# Minibinder variants against a bacterial DinB-like domain-containing protein

Target sequence: MQNPKPEVWLRGPIPEIPALLQPAAHALLQSCEEIERYLIDFPQDKLWTKVAGRASVGFHLQHITGVLDRMMSYARAESLSEEQFSYLSKEGQADEGRTVTQLVSAFQEKTQEALSLFKTLDEDTLREVRSVGRKKLPSTTLGLLFHAAEHSQRHVGQLLVTKSVLIPPKH

Starting binder: QNPYSALTDADYDEMMRLAGDDEAAREAVRRFLRDYEGGFQDDVSEALNNALANVGDTPAANAILDFFLRLVV

Predicted complex (target, then binder):
Amino acid sequence: MQNPKPEVWLRGPIPEIPALLQPAAHALLQSCEEIERYLIDFPQDKLWTKVAGRASVGFHLQHITGVLDRMMSYARAESLSEEQFSYLSKEGQADEGRTVTQLVSAFQEKTQEALSLFKTLDEDTLREVRSVGRKKLPSTTLGLLFHAAEHSQRHVGQLLVTKSVLIPPKH
Amino acid sequence: QNPYSALTDADYDEMMRLAGDDEAAREAVRRFLRDYEGGFQDDVSEALNNALANVGDTPAANAILDFFLRLVV
């Protein structure tokens, strides 16, 4: 007899990840499971379609990967590369060469990179001040990584609504 | 602390300088500033990108977007 699997935040600690980062790790993994589930059989020709002038499913998928990638750079006290800025400027632009599966896989892979980074961080590093952007807006290592996780859930929530409008459920 | 509060008069002047004589780009910047009420850094970027969408892929629009993204990201 198989019981339904609870959401990731109810599955206990992930080995080797600091206690302070467990919530962020759980949220990122939950986002991975949700985009994979929500986009089963999602039609490729609707990937870049906007609803009500708001972002497409394709944008949401690219954006959560890009934010996670950029927040990891800031967590490492690095500035962003020209490649990261180029990626950011192209988020949401239609690209017939990109598949739903590729975009979902990209976030899953970036999440695994994030979990590897999480395993290297201790509490003192997590409390360190970090800067965001040219304006040096203040954050912390922990704050940046939590933001990437909560932001992914925000966009996955928007993605579900956008998908549901584009592919209404029957009855 | 509101992240868009980091936009100064000088930042506005630079976006208008990049728009130059492109009136559509200038109007997009004005509309962005009038209509967008804030949010996190990423939301501000989305709002400006949406405001520039009707301008098209022009040197002015691309320059404004690049300046803004490097400022807030």
């Amino acid at each position: 007899m198989q019981n339904p699997k609870p959401e990731v935040w109810l599955r206990g600690p992930i080995p080797e990840i600091p206690a302070l980062l467990q919530p962020a790790a759980h949220a990122l993994l939950q986002s991975c499971e949700e985009i994979e589930r929500y986009l089963i059989d999602f039609p490729q020709d609707k990937l870049w379609t906007k609803v009500a002038g708001r972002a497409s499913v394709g944008f949401h998928l690219q954006h959560i990967t890009g934010v996670l990638d950029r927040m990891m750079s800031y967590a490492r006290a690095e500035s962003l590369s020209e490649e990261q800025f180029s990626y950011l400027s192209k988020e949401g632009q239609a690209d017939e060469g990109r598949t739903v599966t590729q975009l979902v896989s990209a976030f899953q892979e970036k999440t695994q990179e994030a979990l590897s980074l999480f395993k290297t961080l201790d509490e003192d590093t997590l409390r360190e001040v970090r800067s965001v952007g040219r304006k040096k807006l203040p954050s912390t290592t922990l704050g940046l990584l939590f933001h990437a996780a909560e932001h992914s859930q925000r966009h996955v929530g928007q993605l579900l609504v956008t998908k549901s409008v584009l592919i209404p459920p029957k009855h | 602390q509101n992240p868009y509060s980091a936009l100064t008069d000088a930042d506005y002047d630079e976006m208008m300088r990049l728009a130059g004589d492109d009136e559509a780009a200038r109007e997009a910047v004005r509309r962005f500033l009038r209509d967008y009420e804030g949010g996190f850094q990423d939301d501000v970027s989305e709002a400006l990108n949406n405001a520039l969408a009707n301008v098209g892929d022009t040197p002015a629009a691309n320059a404004i977007l690049d300046f803004f993204l490097r400022l807030v990201v």

All structures were predicted, and binding outcomes were computed from them rather than measured.

## F40R+F67Y

With F40R+F67Y, the complex was predicted to form less readily than with the starting design, which remained the incumbent, or best so far. Binder loop residue Phe40 had grazed target Arg154, and Phe67 in helix 4 had grazed target Arg134. The variant could not be placed reliably. Repulsion between arginines was plausible, but neither substitution was tested alone.

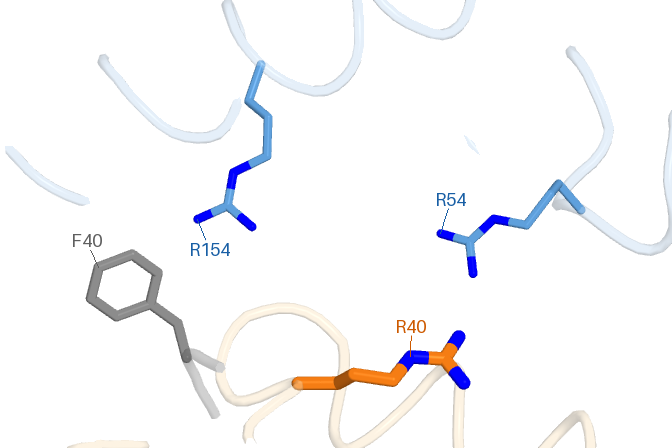
F40R overlaid on the earlier pose near target Arg54 and Arg154, with the old side chain gray, the new one orange and target residues blue. Only one of the repeated predictions is pictured each time, with dashes for its possible hydrogen bonds; some don't hold up in repeat predictions, and the text doesn't count them.

## D42N+L71H

Following D42N+L71H, the target was expected to be bound worse than by the incumbent. Binder loop residue Asp42 had rested against target His63 and His151, hydrogen-bonding to the latter, while Leu71 in helix 4 lay against target Lys135. No dependable pose emerged; losing either the charge or the hydrophobic contact may have mattered.

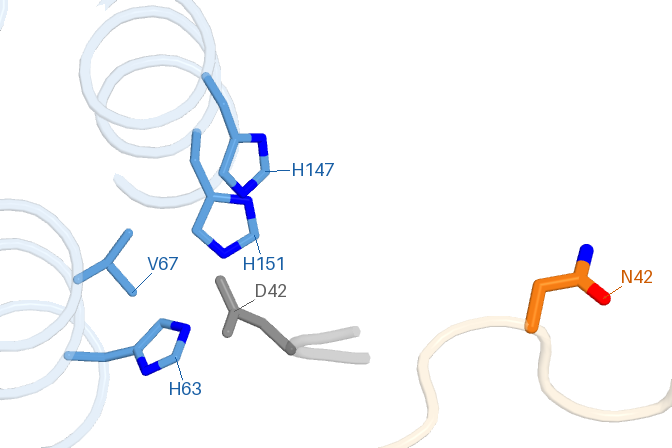
D42N overlaid on the earlier pose, with target His63, Val67, His147 and His151.

## L69F

The L69F variant was compared with the incumbent, and its predicted binding was judged better, so it took over. Like the leucine, Phe69 in helix 4 contacted target Leu88 and Ser89, perhaps covering them more fully. Binder Arg70 and Leu71 gained backbone-to-backbone hydrogen bonds with target Arg134, and binder Ala6 reached target Leu137.

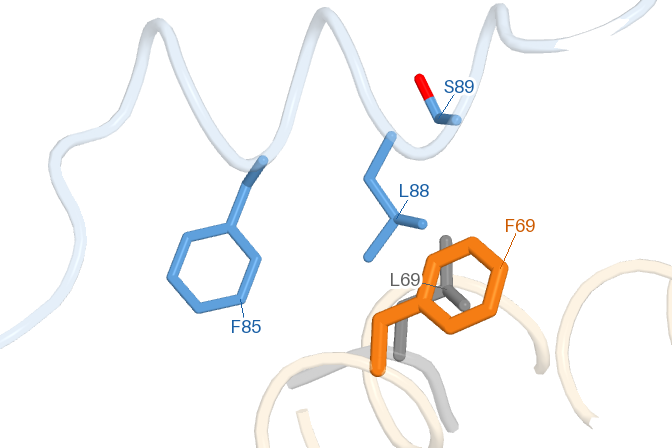
L69F with target Phe85, Leu88 and Ser89.

## N50W+V73W

For N50W+V73W, modelled binding was far weaker than the incumbent's. Binder Asn50 in helix 3 had hydrogen-bonded to the backbone of target Gly53. The binder's terminal Val73 had nestled against target Leu88, its backbone bonding to target Tyr74. The variant had no reliable placement, possibly because one or both tryptophans were too bulky.

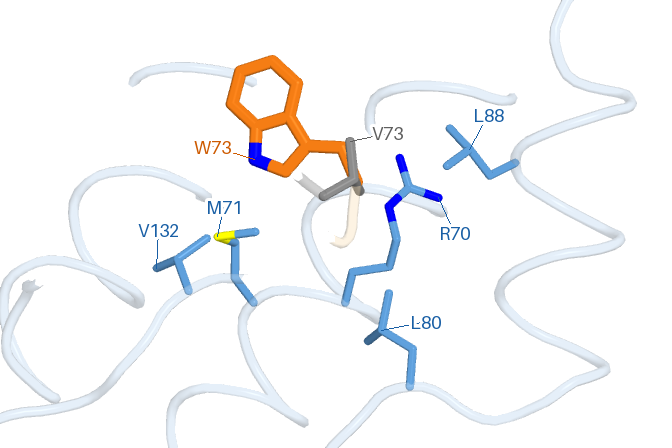
V73W with target Arg70, Met71, Leu80, Leu88 and Val132.

## T8I

Upon T8I, the complex was predicted to form more readily, and the substitution was kept. This binder loop position only brushed target Lys135, before and after. The backbone of binder Phe40 gained a hydrogen bond to target Arg54, but the local contacts did not explain the improvement.

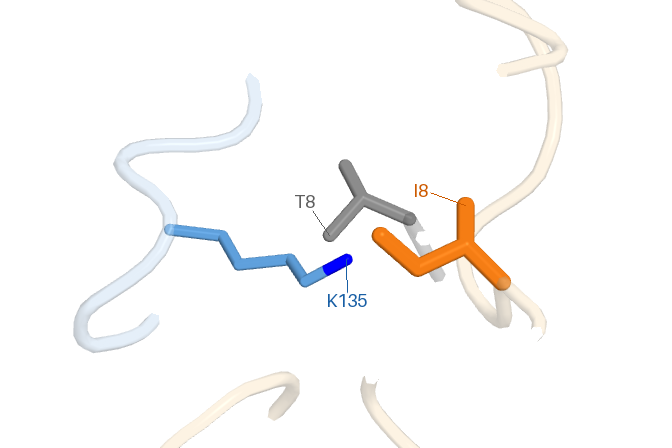
T8I with target Lys135.

## N49L

After N49L, the target was expected to be bound far worse than by the incumbent. Binder Asn49 in helix 3 had hydrogen-bonded to the backbone of target Leu88. A leucine side chain cannot do this, which may explain why no convincing pose remained.

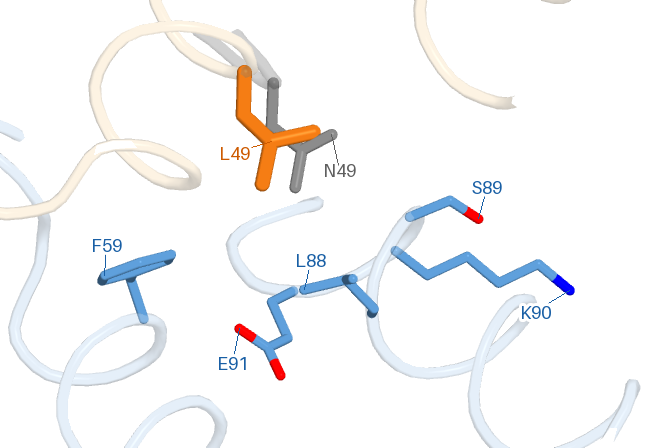
N49L with target Phe59, Leu88, Ser89 and Glu91.

## Q41Y+V73G

The Q41Y+V73G variant was judged far worse than the incumbent in predicted binding. Binder loop residue Gln41 had only skimmed target Gly53 and Arg54, whereas Val73 had engaged target Tyr74 and Leu88. The new pose was uncertain. Glycine could have removed packing and loosened the terminus, though its effect was inseparable from the tyrosine's.

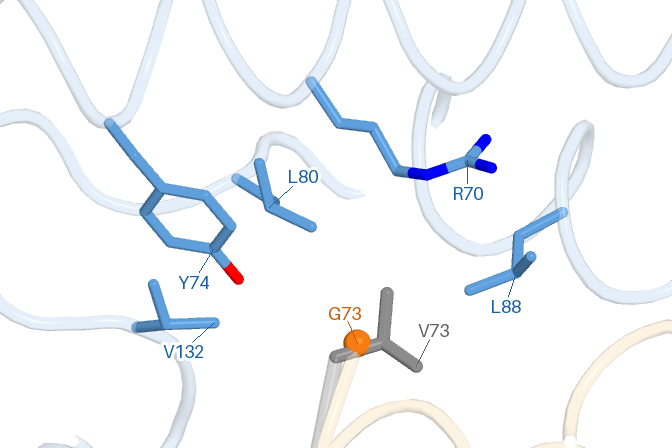
V73G with target Tyr74, Leu80, Leu88 and Val132.

## N50Y+R70K

For N50Y+R70K, computed binding was far weaker than the incumbent's. Binder Asn50 had been hydrogen-bonded to target Lys50. Binder Arg70 in helix 4 had formed a salt bridge with target Glu82, leaned on target Phe85 and bonded through its backbone to target Arg134. Lysine preserved the charge, yet no trustworthy pose resulted, suggesting that arginine's shape, the small polar Asn50, or both mattered.

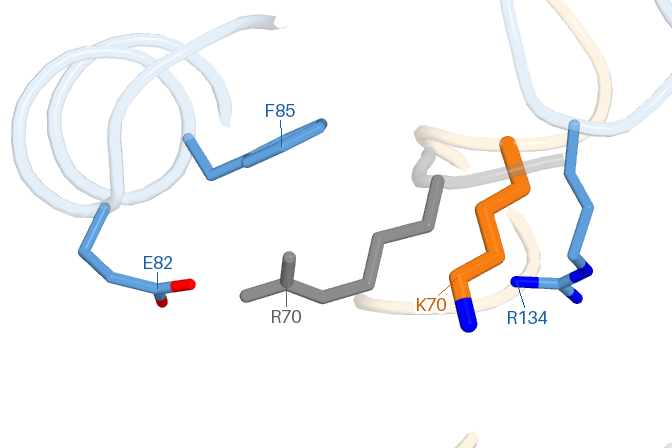
R70K overlaid on the earlier pose, with target Glu82, Phe85 and Arg134.

## F40L+E46L

With F40L+E46L, the complex was predicted to form much less readily. Binder Phe40 had bonded through its backbone to target Arg54, and Glu46 in helix 3 had lain against target Ala55 and Phe59. Leucine could in principle make both kinds of contact, and without a reliable pose the loss went unexplained.

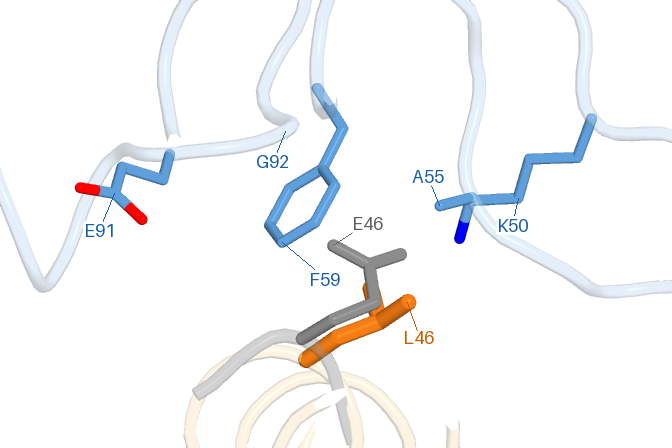
E46L with target Lys50, Ala55, Phe59 and Glu91.

## V73E

Following V73E, the target was expected to be bound far worse than by the incumbent. The contacts of binder Val73 with target Tyr74 and Leu88 gave way to an uncertain placement. Glutamate probably put a charge where a compact hydrophobic group fitted, a reading consistent with the tryptophan and glycine variants.

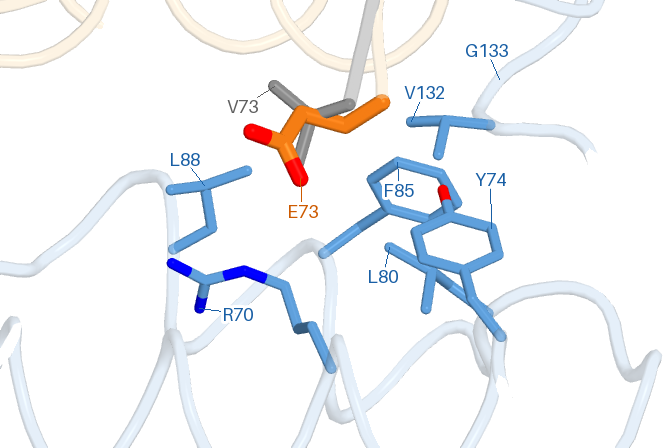
V73E with target Arg70, Tyr74, Leu80, Phe85 and Leu88.

## L65K+F68V

The L65K+F68V variant was judged far better in predicted binding and became the incumbent. In binder helix 4, Leu65 had scarcely reached target Ser89; Lys65 lay against it and hydrogen-bonded to its backbone, as a long chain with a polar tip can. Neither Phe68 nor Val68 contacted the target consistently, and binder Asp43 lost a hydrogen bond to target His155. Lysine supplied the visible new contacts, but the gain belonged to the pair.

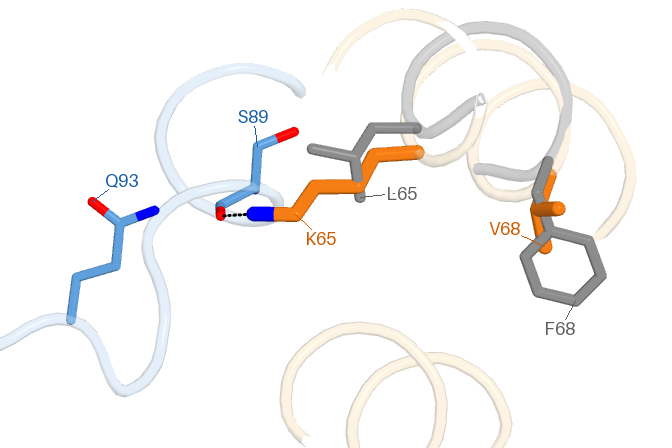
L65K+F68V with target Ser89 and Gln93.

## A6P

For A6P, modelled binding was about on par with that of the incumbent, which stayed. Pro6 kept this binder loop's backbone hydrogen bond to target Lys135 and added packing against target Leu137, while binder Glu46 gained contact with target Ala55. These additions brought no clear benefit.

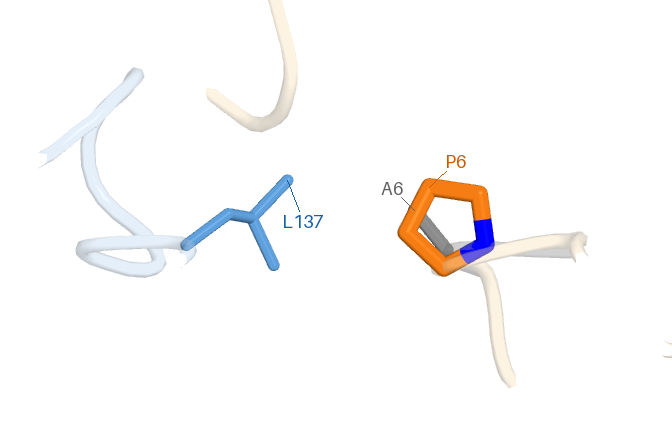
A6P with target Leu137.

## A6P+Q41F

Upon A6P+Q41F, the complex was predicted to form more readily, and both substitutions were carried forward. Binder Pro6 behaved as before, and Phe41 only grazed target Gly53 and Arg54. Binder Asp43 regained its bond to target His155, Glu46 met target Ala55, and Asn49 bonded to the backbone of target Glu91, while Asn50 lost a bond to that of target Gly53. Since A6P alone had been neutral, Phe41 probably helped, indirectly or together with the proline.

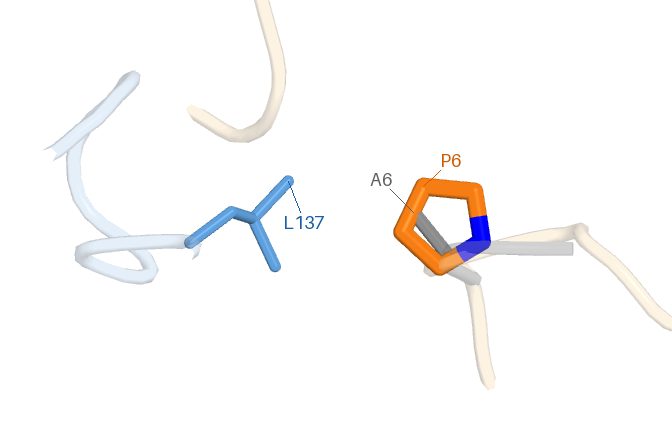
A6P in the A6P+Q41F variant, with target Leu137.

## D43T

After D43T, the target was expected to be bound worse than by the incumbent. Binder loop residue Asp43 had hydrogen-bonded to target His151 and His155; Thr43 instead rested on target His63. Binder Asn49 gained contact with target Ser89, but packing apparently could not replace a carboxylate bridging two histidines.

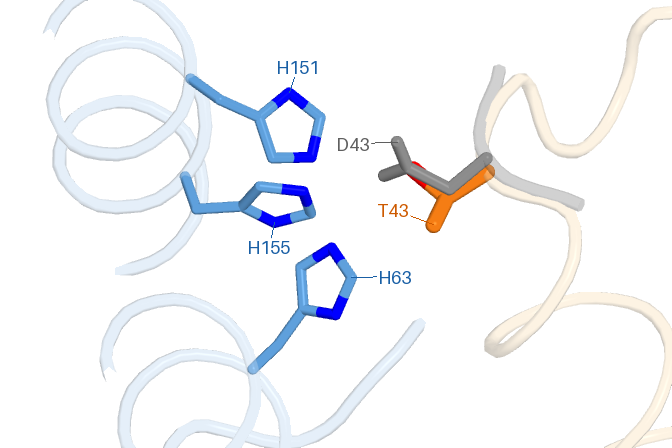
D43T with target His63, His151 and His155.

## D43Q

The D43Q variant was set against the incumbent, and its predicted binding was judged far worse. Binder Gln43 lost both histidine bonds and merely brushed target Arg154. The pose shifted: binder Phe40, Phe41 and Asp42 met target Leu137, Val132 and Val67, respectively, while binder Pro6 lost its contacts and Asp11 its salt bridge to target Lys135. As with threonine, aspartate's charge and geometry seemed hard to replace.

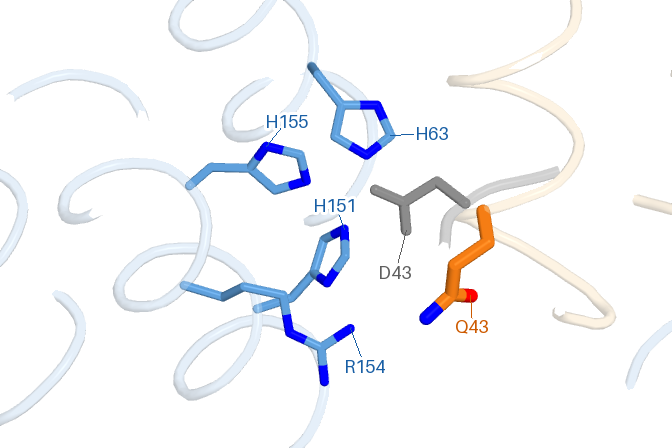
D43Q with target His63, His151, Arg154 and His155.

## N49Y

For N49Y, computed binding was weaker than the incumbent's. Binder Asn49 had hydrogen-bonded to the backbones of target Leu88 and Glu91, whereas Tyr49 only skimmed Glu91. Binder Glu46 gained a bond to the backbone of target Ala55, but Phe40 and Leu71 lost packing against target Gly53 and Arg134, respectively. Together with N49L, this suggested that the site suited a small amide.

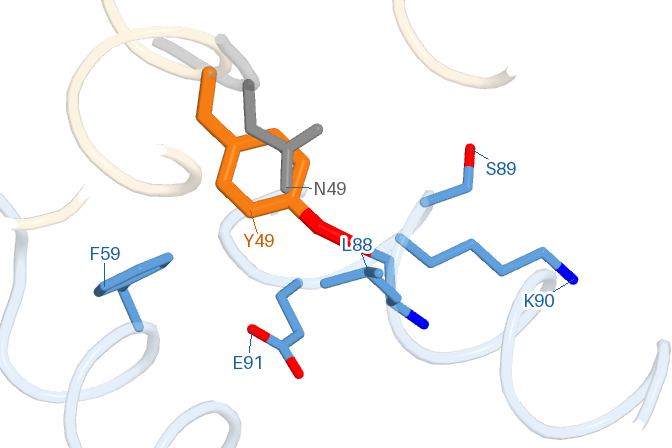
N49Y with target Phe59, Leu88, Ser89 and Glu91.

## R70E

With R70E, the complex was predicted to form less readily. Binder Glu70 kept the packing against target Phe85 and the backbone bond to target Arg134, but traded the salt bridge with target Glu82 for one with Arg134. The new pairing apparently did not compensate, perhaps because it left like charges near each other.

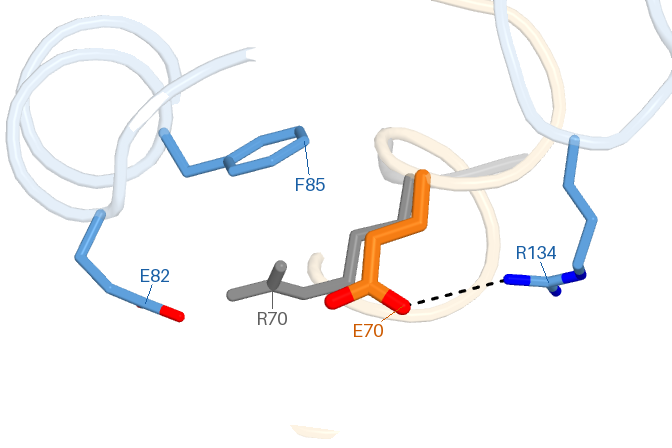
R70E with target Glu82, Phe85 and Arg134.

## A6P+T8I+Q41F+L65K+F68V+L69F

The best design combined these substitutions and was predicted to bind far better than the start, with a confidently modelled interface.

Final binder: QNPYSPLIDADYDEMMRLAGDDEAAREAVRRFLRDYEGGFFDDVSEALNNALANVGDTPAANAIKDFVFRLVV

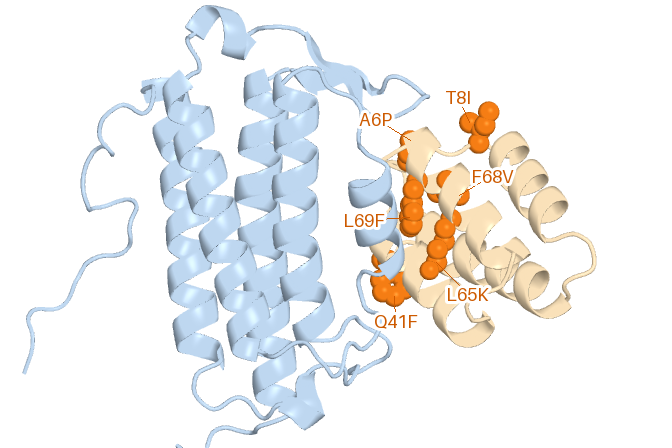
The final complex, with the target pale blue, the binder pale orange and side chains changed from the start as orange spheres.

## What the predictions favored

In binder helix 4, the predictions favored aromatic Phe69 against target Phe85, Leu88 and Ser89, positive Arg70 beside target Glu82, and Lys65, tested only with Val68, reaching the backbone of target Ser89. Compact, hydrophobic Val73 followed, against target Leu88. Binder Pro6, Leu71 and Val72 lay along the target stretch from Arg134 to Leu137, where acidic Asp11 paired with target Lys135.

Elsewhere, short polar binder side chains were preferred: Asp43 for target His151 and His155, and Asn49 for the target backbone at Leu88 and Glu91.

The predictions argued against acids at binder positions 70 and 73, threonine or glutamine at 43, and leucine or tyrosine at 49. Binder Phe40, Asp42, Glu46, Asn50 and Leu71 also seemed worth keeping, though each was changed only alongside another residue.